Interviewer: The target is a phage tail assembly protein from Pasteurellaceae, with the sequence: MANAAQQVLTNLRVQTTYKLQYPIALPDGRVIETLDVRRPKGKDFRLLDEKGFDPEKDGVKILRFYIQQLTTLVPEDIDELDAADIKGLNNLLEDMLIEGKSDK

The starting minibinder is: SERERRRREKRRLLRKARRLVRGLRRAVRRVRRELSDERSKRLTRFFAQLADDVEAAVDVIEKTDSPGDNLILRYYNWQLATAIASLTFRLDNS

Predicted structure:
Amino acid sequence: MANAAQQVLTNLRVQTTYKLQYPIALPDGRVIETLDVRRPKGKDFRLLDEKGFDPEKDGVKILRFYIQQLTTLVPEDIDELDAADIKGLNNLLEDMLIEGKSDK
Amino acid sequence: SERERRRREKRRLLRKARRLVRGLRRAVRRVRRELSDERSKRLTRFFAQLADDVEAAVDVIEKTDSPGDNLILRYYNWQLATAIASLTFRLDNS
């Protein structure tokens, strides 16, 4: 059975870096140019279920949930994302679904 | 008891999965009607298959009583909800 260090390394290898088309300038002077997006895991599935979103109505809320869960952005930073990058992150989620099928 | 709670949760997750399968099929039909770009065509082919695959898996899981059933159902519901949300986003921002 793989140890915890190997599991962490495996997770890091599947992590995706998304380059923002429109970097976010934060009040503290930092500029966010890329997002590290981890793959979802069992806790994310449970947390989404607990939110009780209706995906036919709450698509933006679900996308915001994933950005908050899978990146290090806090809600205030998410509010600063350009619409083009929201679209780009939506594409990345779709690609995760497609890639998951290939991995099976 | 824990077993009773687990089974009640499983029944809830099964009902949700079936509702989401119908929702994904609706979203696929809307996208096929309204969007014609190559990515949308590829996505709807994949997501129509996803709906069929999850529906079949849910029917099998309903007949089992395994410790991992609820995690698997939450994973399927996550896939279905994400697919629906992404297509809905495309329709709203196309």

Designer: All structures and binding outcomes here are computed predictions, not laboratory measurements.

Interviewer: What does S86->Q do in the binder's third helix?

Designer: The serine rests against target E94 and hydrogen bonds to it, with a backbone hydrogen bond to target N90. The change is predicted to impair binding greatly, so the starting design remains the running best. Glutamine touches target L93 and E94 but loses those hydrogen bonds, which suggests that a short polar side chain fits better here.

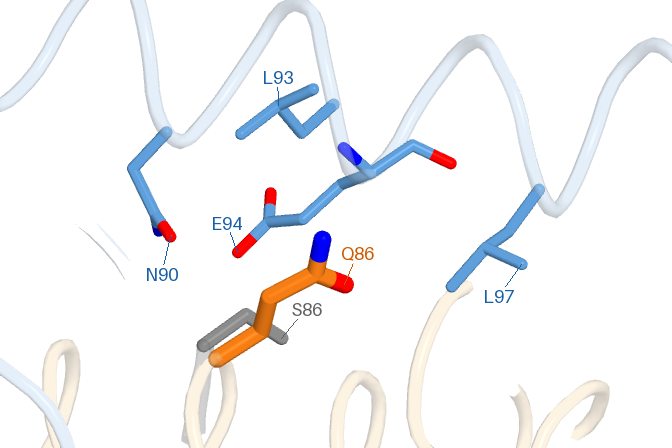
S86->Q near target N90, L93, E94 and L97, with the old side chain gray, the new one orange and target residues blue. Throughout, dashed lines are the polar contacts of just the one model drawn; a bond that most other predictions lack is treated as absent in the text.

Interviewer: What about Q79->E, in the same helix?

Designer: Binder Q79 lies against target L97. Predicted binding is about the same, and the change is not kept. Glutamate retains that contact and adds a salt bridge to target K101, whose benefit may be offset by the cost of taking water away from the charges.

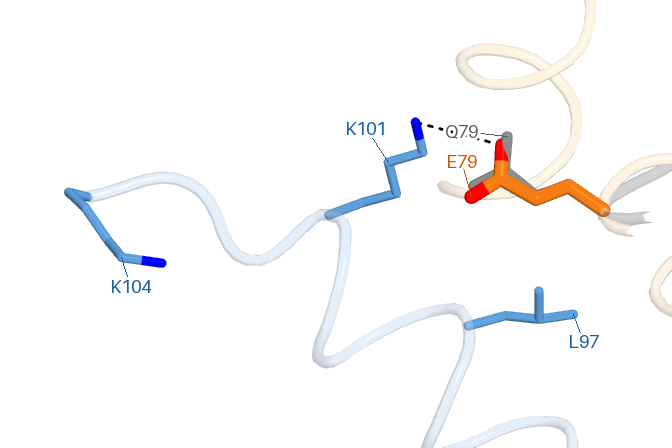
Q79->E beside target L97, K101 and K104.

Interviewer: And R74->Y + W78->Y, also in helix 3?

Designer: The arginine touches target F45 and R46. The tryptophan sits among target P40, F45, L48, Y66 and L97, hydrogen bonding to Y66. The modelled interface improves, and this variant becomes the running best. Binder Y74 additionally reaches target D49, while binder Y78 gives up target L48 and the hydrogen bond. Removing a positive charge beside target R46 may help, but neither change can be credited alone.

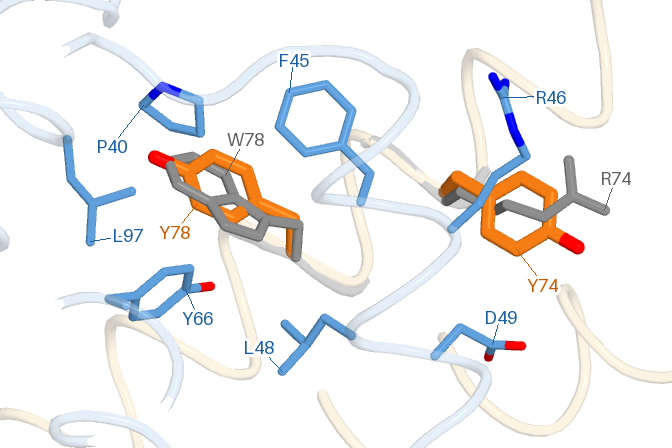
R74->Y + W78->Y among target P40, F45, R46, D49 and Y66.

Interviewer: With those tyrosines in place, what does T82->M do?

Designer: This helix 3 threonine contacts target Y66 and L97 and hydrogen bonds to the former. The variant is predicted to bind more tightly and becomes the running best. Methionine reaches target I62, F65, Y66, L93 and L97. Its long, flexible, nonpolar side chain probably fills a hydrophobic pocket that threonine is too short to occupy.

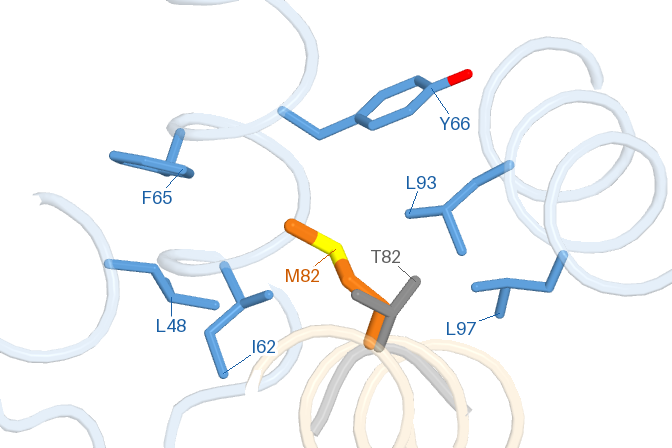
T82->M among target I62, F65, Y66, L93 and L97.

Interviewer: How does G23->A + R90->Q fare?

Designer: The glycine, in helix 1, only grazes target E56. The arginine, in helix 3, hydrogen bonds to target N91 and forms a salt bridge with E94. The predicted effect is negative, so both changes are dropped. Alanine meets target E56, and glutamine hydrogen bonds to target K87, N91 and E94. Binder M82, however, loses target I62 and F65, so poorer seating in the pocket may be responsible.

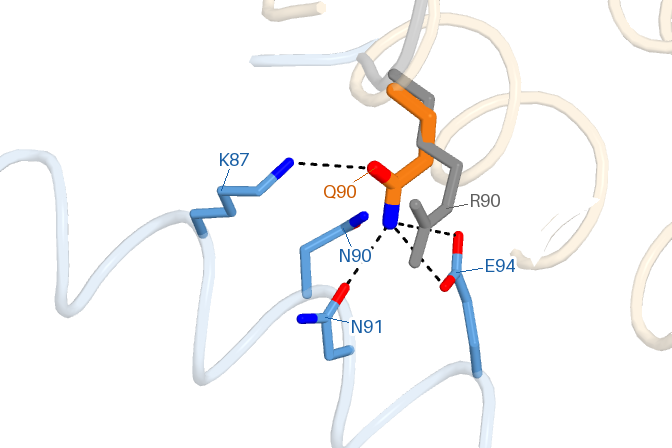
R90->Q near target K87, N90, N91 and E94.

Interviewer: What happens with L13->A + I84->M?

Designer: The leucine, in helix 1, brushes target D49, and the isoleucine, in helix 3, rests on target P55 and E56. The modelled interface deteriorates sharply, and the running best stands. Alanine has no lasting contact, while methionine keeps the isoleucine's partners. Binder A81 leaves target P55, and binder M82 loses part of its pocket. Either change might be shifting helix 3.

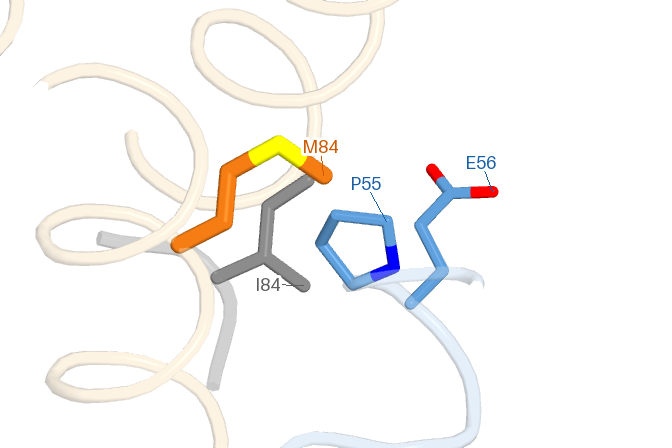
I84->M beside target P55 and E56.

Interviewer: And Y74->F + A85->L, both in helix 3?

Designer: The tyrosine contacts target F45, R46 and D49, and the alanine sits against target G59 and I62. This variant is predicted to bind far more weakly and is set aside. Phenylalanine loses target F45, leucine adds target L63, and binder M82 loses target F65. Leucine may be too bulky for this close approach, though the missing tyrosine hydroxyl could also matter.

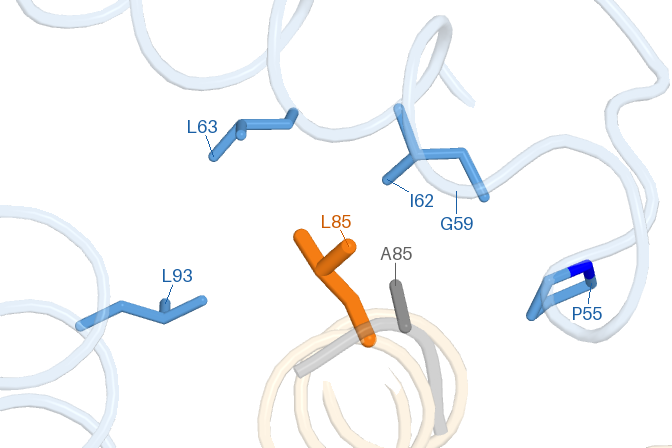
A85->L near target G59, I62 and L63.

Interviewer: What does A81->I do?

Designer: This helix 3 alanine touches target P55. The predicted effect is neutral, so alanine stays. Isoleucine extends to target L48 and I62 as well, but binder A85 loses target G59, and binder D53 loses its salt bridge with target K101. There seems to be room for more bulk, with gains and losses cancelling.

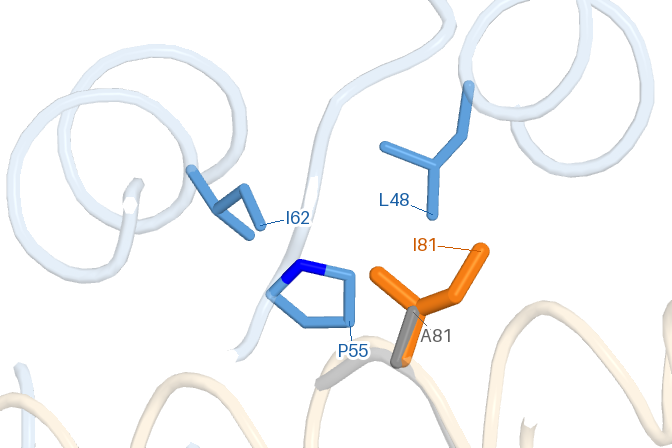
A81->I among target L48, P55 and I62.

Interviewer: How about Y75->R + Y78->M?

Designer: Both helix 3 tyrosines lie against target F45, and in the running best binder Y78 also meets target P40, D44 and L48. The pair is predicted to impair binding severely and is not kept. Arginine merely skims target G42, while methionine contacts target P40, K41, F45 and Y66. Losing the aromatic rings around target F45 is a plausible cause, though the changes cannot be separated.

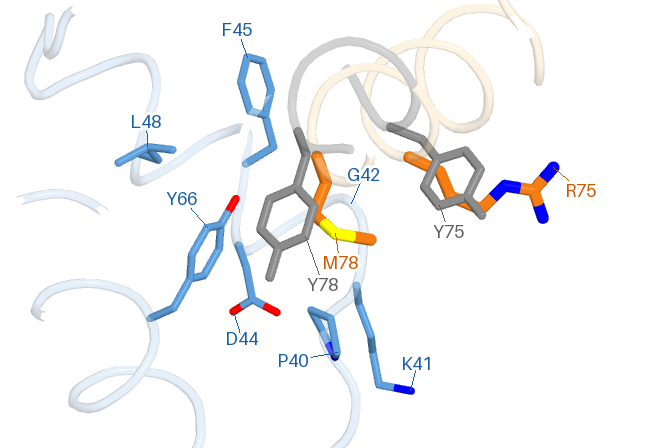
Y75->R + Y78->M near target P40, G42, F45 and Y66.

Interviewer: What comes of K16->Y + R90->D?

Designer: The lysine, in helix 1, forms a salt bridge with target D49, and the arginine engages target N91 and E94. Predicted binding holds about level, and the running best is unchanged. Tyrosine hydrogen bonds to the backbone of target F53. Aspartate hydrogen bonds to target N90 but sits near the like charge of E94. The new bonds may compensate, or the lost salt bridges may contribute little.

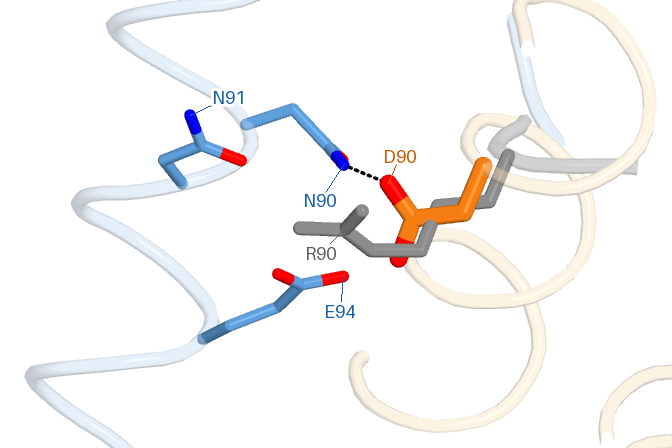
R90->D beside target N90, N91 and E94.

Interviewer: And R39->Y, in helix 2?

Designer: The arginine forms salt bridges with target E94 and D95 and hydrogen bonds to the backbone of target N91. The modelled interface is about as good as before, and the change is not adopted. Tyrosine hydrogen bonds to the same acidic residues, so a neutral donor apparently serves as well as a positive charge.

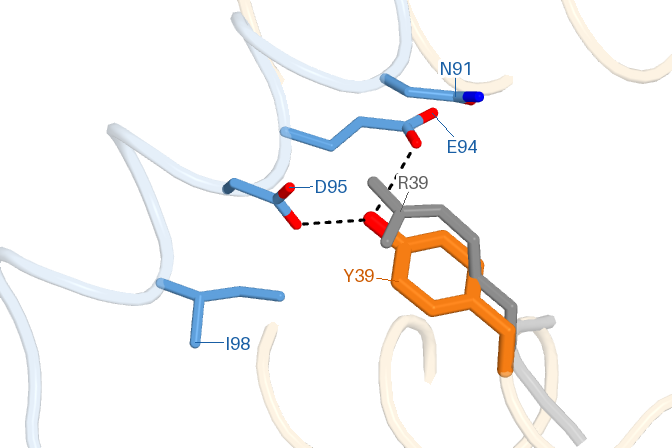
R39->Y near target N91, E94, D95 and I98.

Interviewer: What about I84->Y + R90->L?

Designer: The isoleucine lies on target P55 and E56, and the arginine bonds with target N91 and E94. The predicted effect is strongly negative, so neither change carries forward. Tyrosine keeps the isoleucine's contacts and hydrogen bonds to target E56, but leucine finds no stable partner. Binder A81 also loses target P55. Extra bulk at binder position 84, lost polar contacts at 90, or both could explain it.

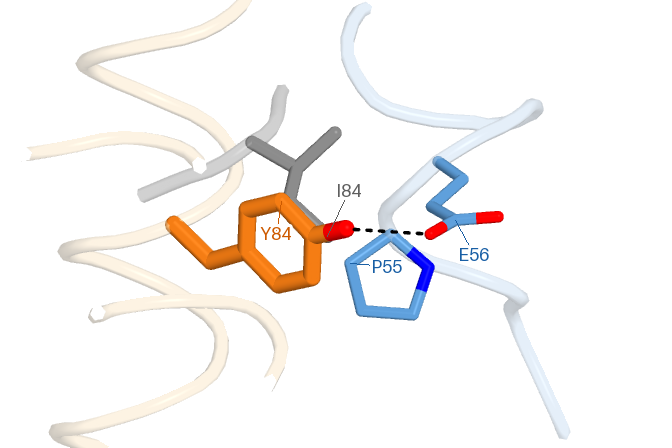
I84->Y beside target P55 and E56.

Interviewer: In helix 1, what does R12->W + L20->H do?

Designer: The arginine forms a salt bridge with target D49, and the leucine leans on target P55. The variant is predicted to bind much more weakly and is discarded. Tryptophan touches target D49 without pairing its charge, and histidine hardly reaches target P55. Helix 1 probably loses both electrostatic and hydrophobic support, in unknown proportions.

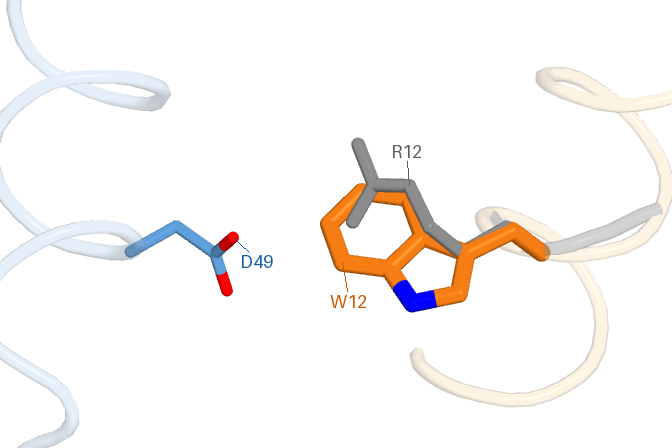
R12->W beside target D49, with the old binder laid onto the new pose.

Interviewer: And R12->H + Q79->I?

Designer: The arginine again starts out paired with target D49, and the glutamine touches target L97. The modelled interface deteriorates, so the running best stays. Histidine hydrogen bonds to target D49, while isoleucine contacts target A5 and V8 instead of L97. Binder F46 and D53 both lose target K101. The cost may come from the weaker charge pairing or from this rearrangement involving the target's N-terminus.

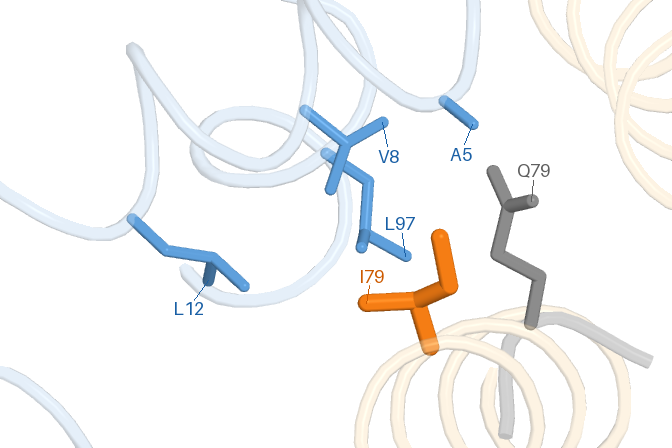
Q79->I with target A5, V8, L12 and L97.

Interviewer: How does Y74->F + Y78->H compare?

Designer: Binder Y74 meets target F45, R46 and D49, and binder Y78 meets target P40, D44, F45 and L48. The pair is predicted to impair binding greatly and is dropped. Phenylalanine keeps the same partners. Histidine hydrogen bonds to target Y66 but loses D44 and L48, and binder M82 slips from target I62 and F65. The smaller, more polar histidine may fill its site poorly, although phenylalanine could share the blame.

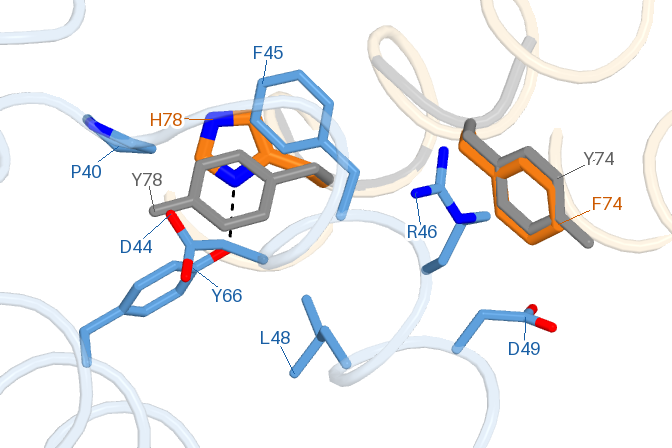
Y74->F + Y78->H among target P40, F45, R46, D49 and Y66.

Interviewer: What happens with L71->E + Y75->W, in helix 3?

Designer: The leucine makes only glancing contact with target G42, F45 and R46, and the tyrosine rests on target F45. Predicted binding is essentially unchanged, and neither change is kept. Glutamate forms a salt bridge with target R46, and tryptophan still covers F45. Another aromatic ring seems acceptable here, while the contacts don't explain why the new charge pair brings no gain.

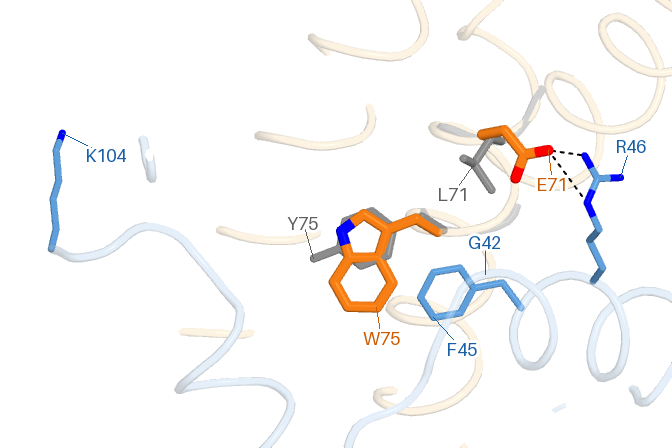
L71->E + Y75->W near target G42, F45 and R46.

Interviewer: And L50->E, in helix 2?

Designer: The leucine scarcely reaches target K101. The predicted effect is neutral, leaving the running best as it is. Glutamate gains a salt bridge with that lysine, but binder Q79 loses target L97, and binder S86 loses its hydrogen bond to target E94. These may balance out.

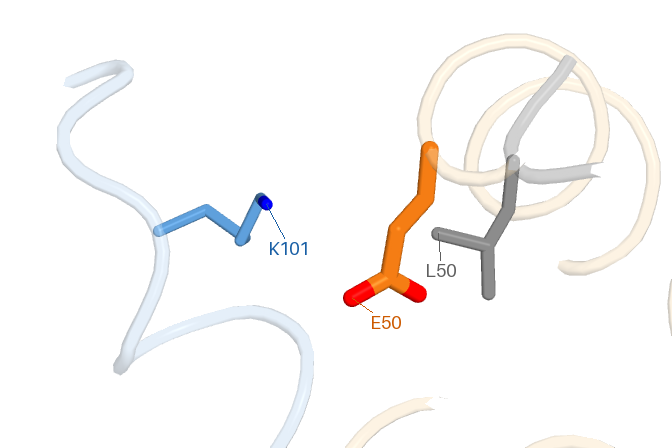
L50->E beside target K101.

Interviewer: Which design is best overall?

Designer: The one carrying R74->Y + W78->Y + T82->M. It is predicted to bind more tightly than the starting design, with a confidently modelled interface. Its sequence is: SERERRRREKRRLLRKARRLVRGLRRAVRRVRRELSDERSKRLTRFFAQLADDVEAAVDVIEKTDSPGDNLILYYYNYQLAMAIASLTFRLDNS

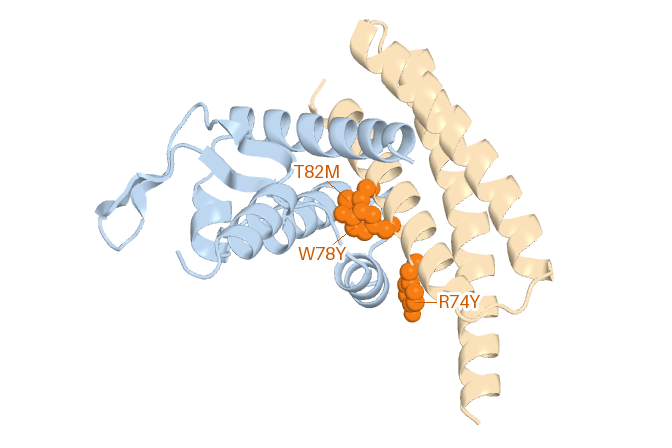
The whole final complex, with the target pale blue, the binder pale orange and the side chains from R74->Y + W78->Y + T82->M as orange spheres.

Interviewer: What does this target want from a binder?

Designer: The predictions favor a helix 3 that fits closely into the target's hydrophobic surface. The clearest evidence is for methionine at binder position 82, reaching target I62, F65, Y66, L93 and L97. Around target F45, they favor tyrosines at binder positions 74 and 78 and an aromatic ring at 75. Binder F46, F47 and F89 also make hydrophobic contacts, though no variant tests them.

At the polar edges, the favored design keeps a small hydrogen bonding serine at binder position 86, with binder R12 and K16 facing target D49. Binder positions 16, 39 and 90 can accept certain other hydrogen bonding side chains, and added salt bridges to target K101 or R46 bring no predicted gain.

The predictions argue against glutamine at binder position 86. Less certainly, because the changes come in pairs, they disfavor enlarging binder A85, replacing binder R12, L20, Y74, Y78 or I84, and removing the ring at 75. Many of the variants predicted to bind more weakly pull binder M82 away from target I62 or F65, so the predictions favor changes that leave that methionine seated.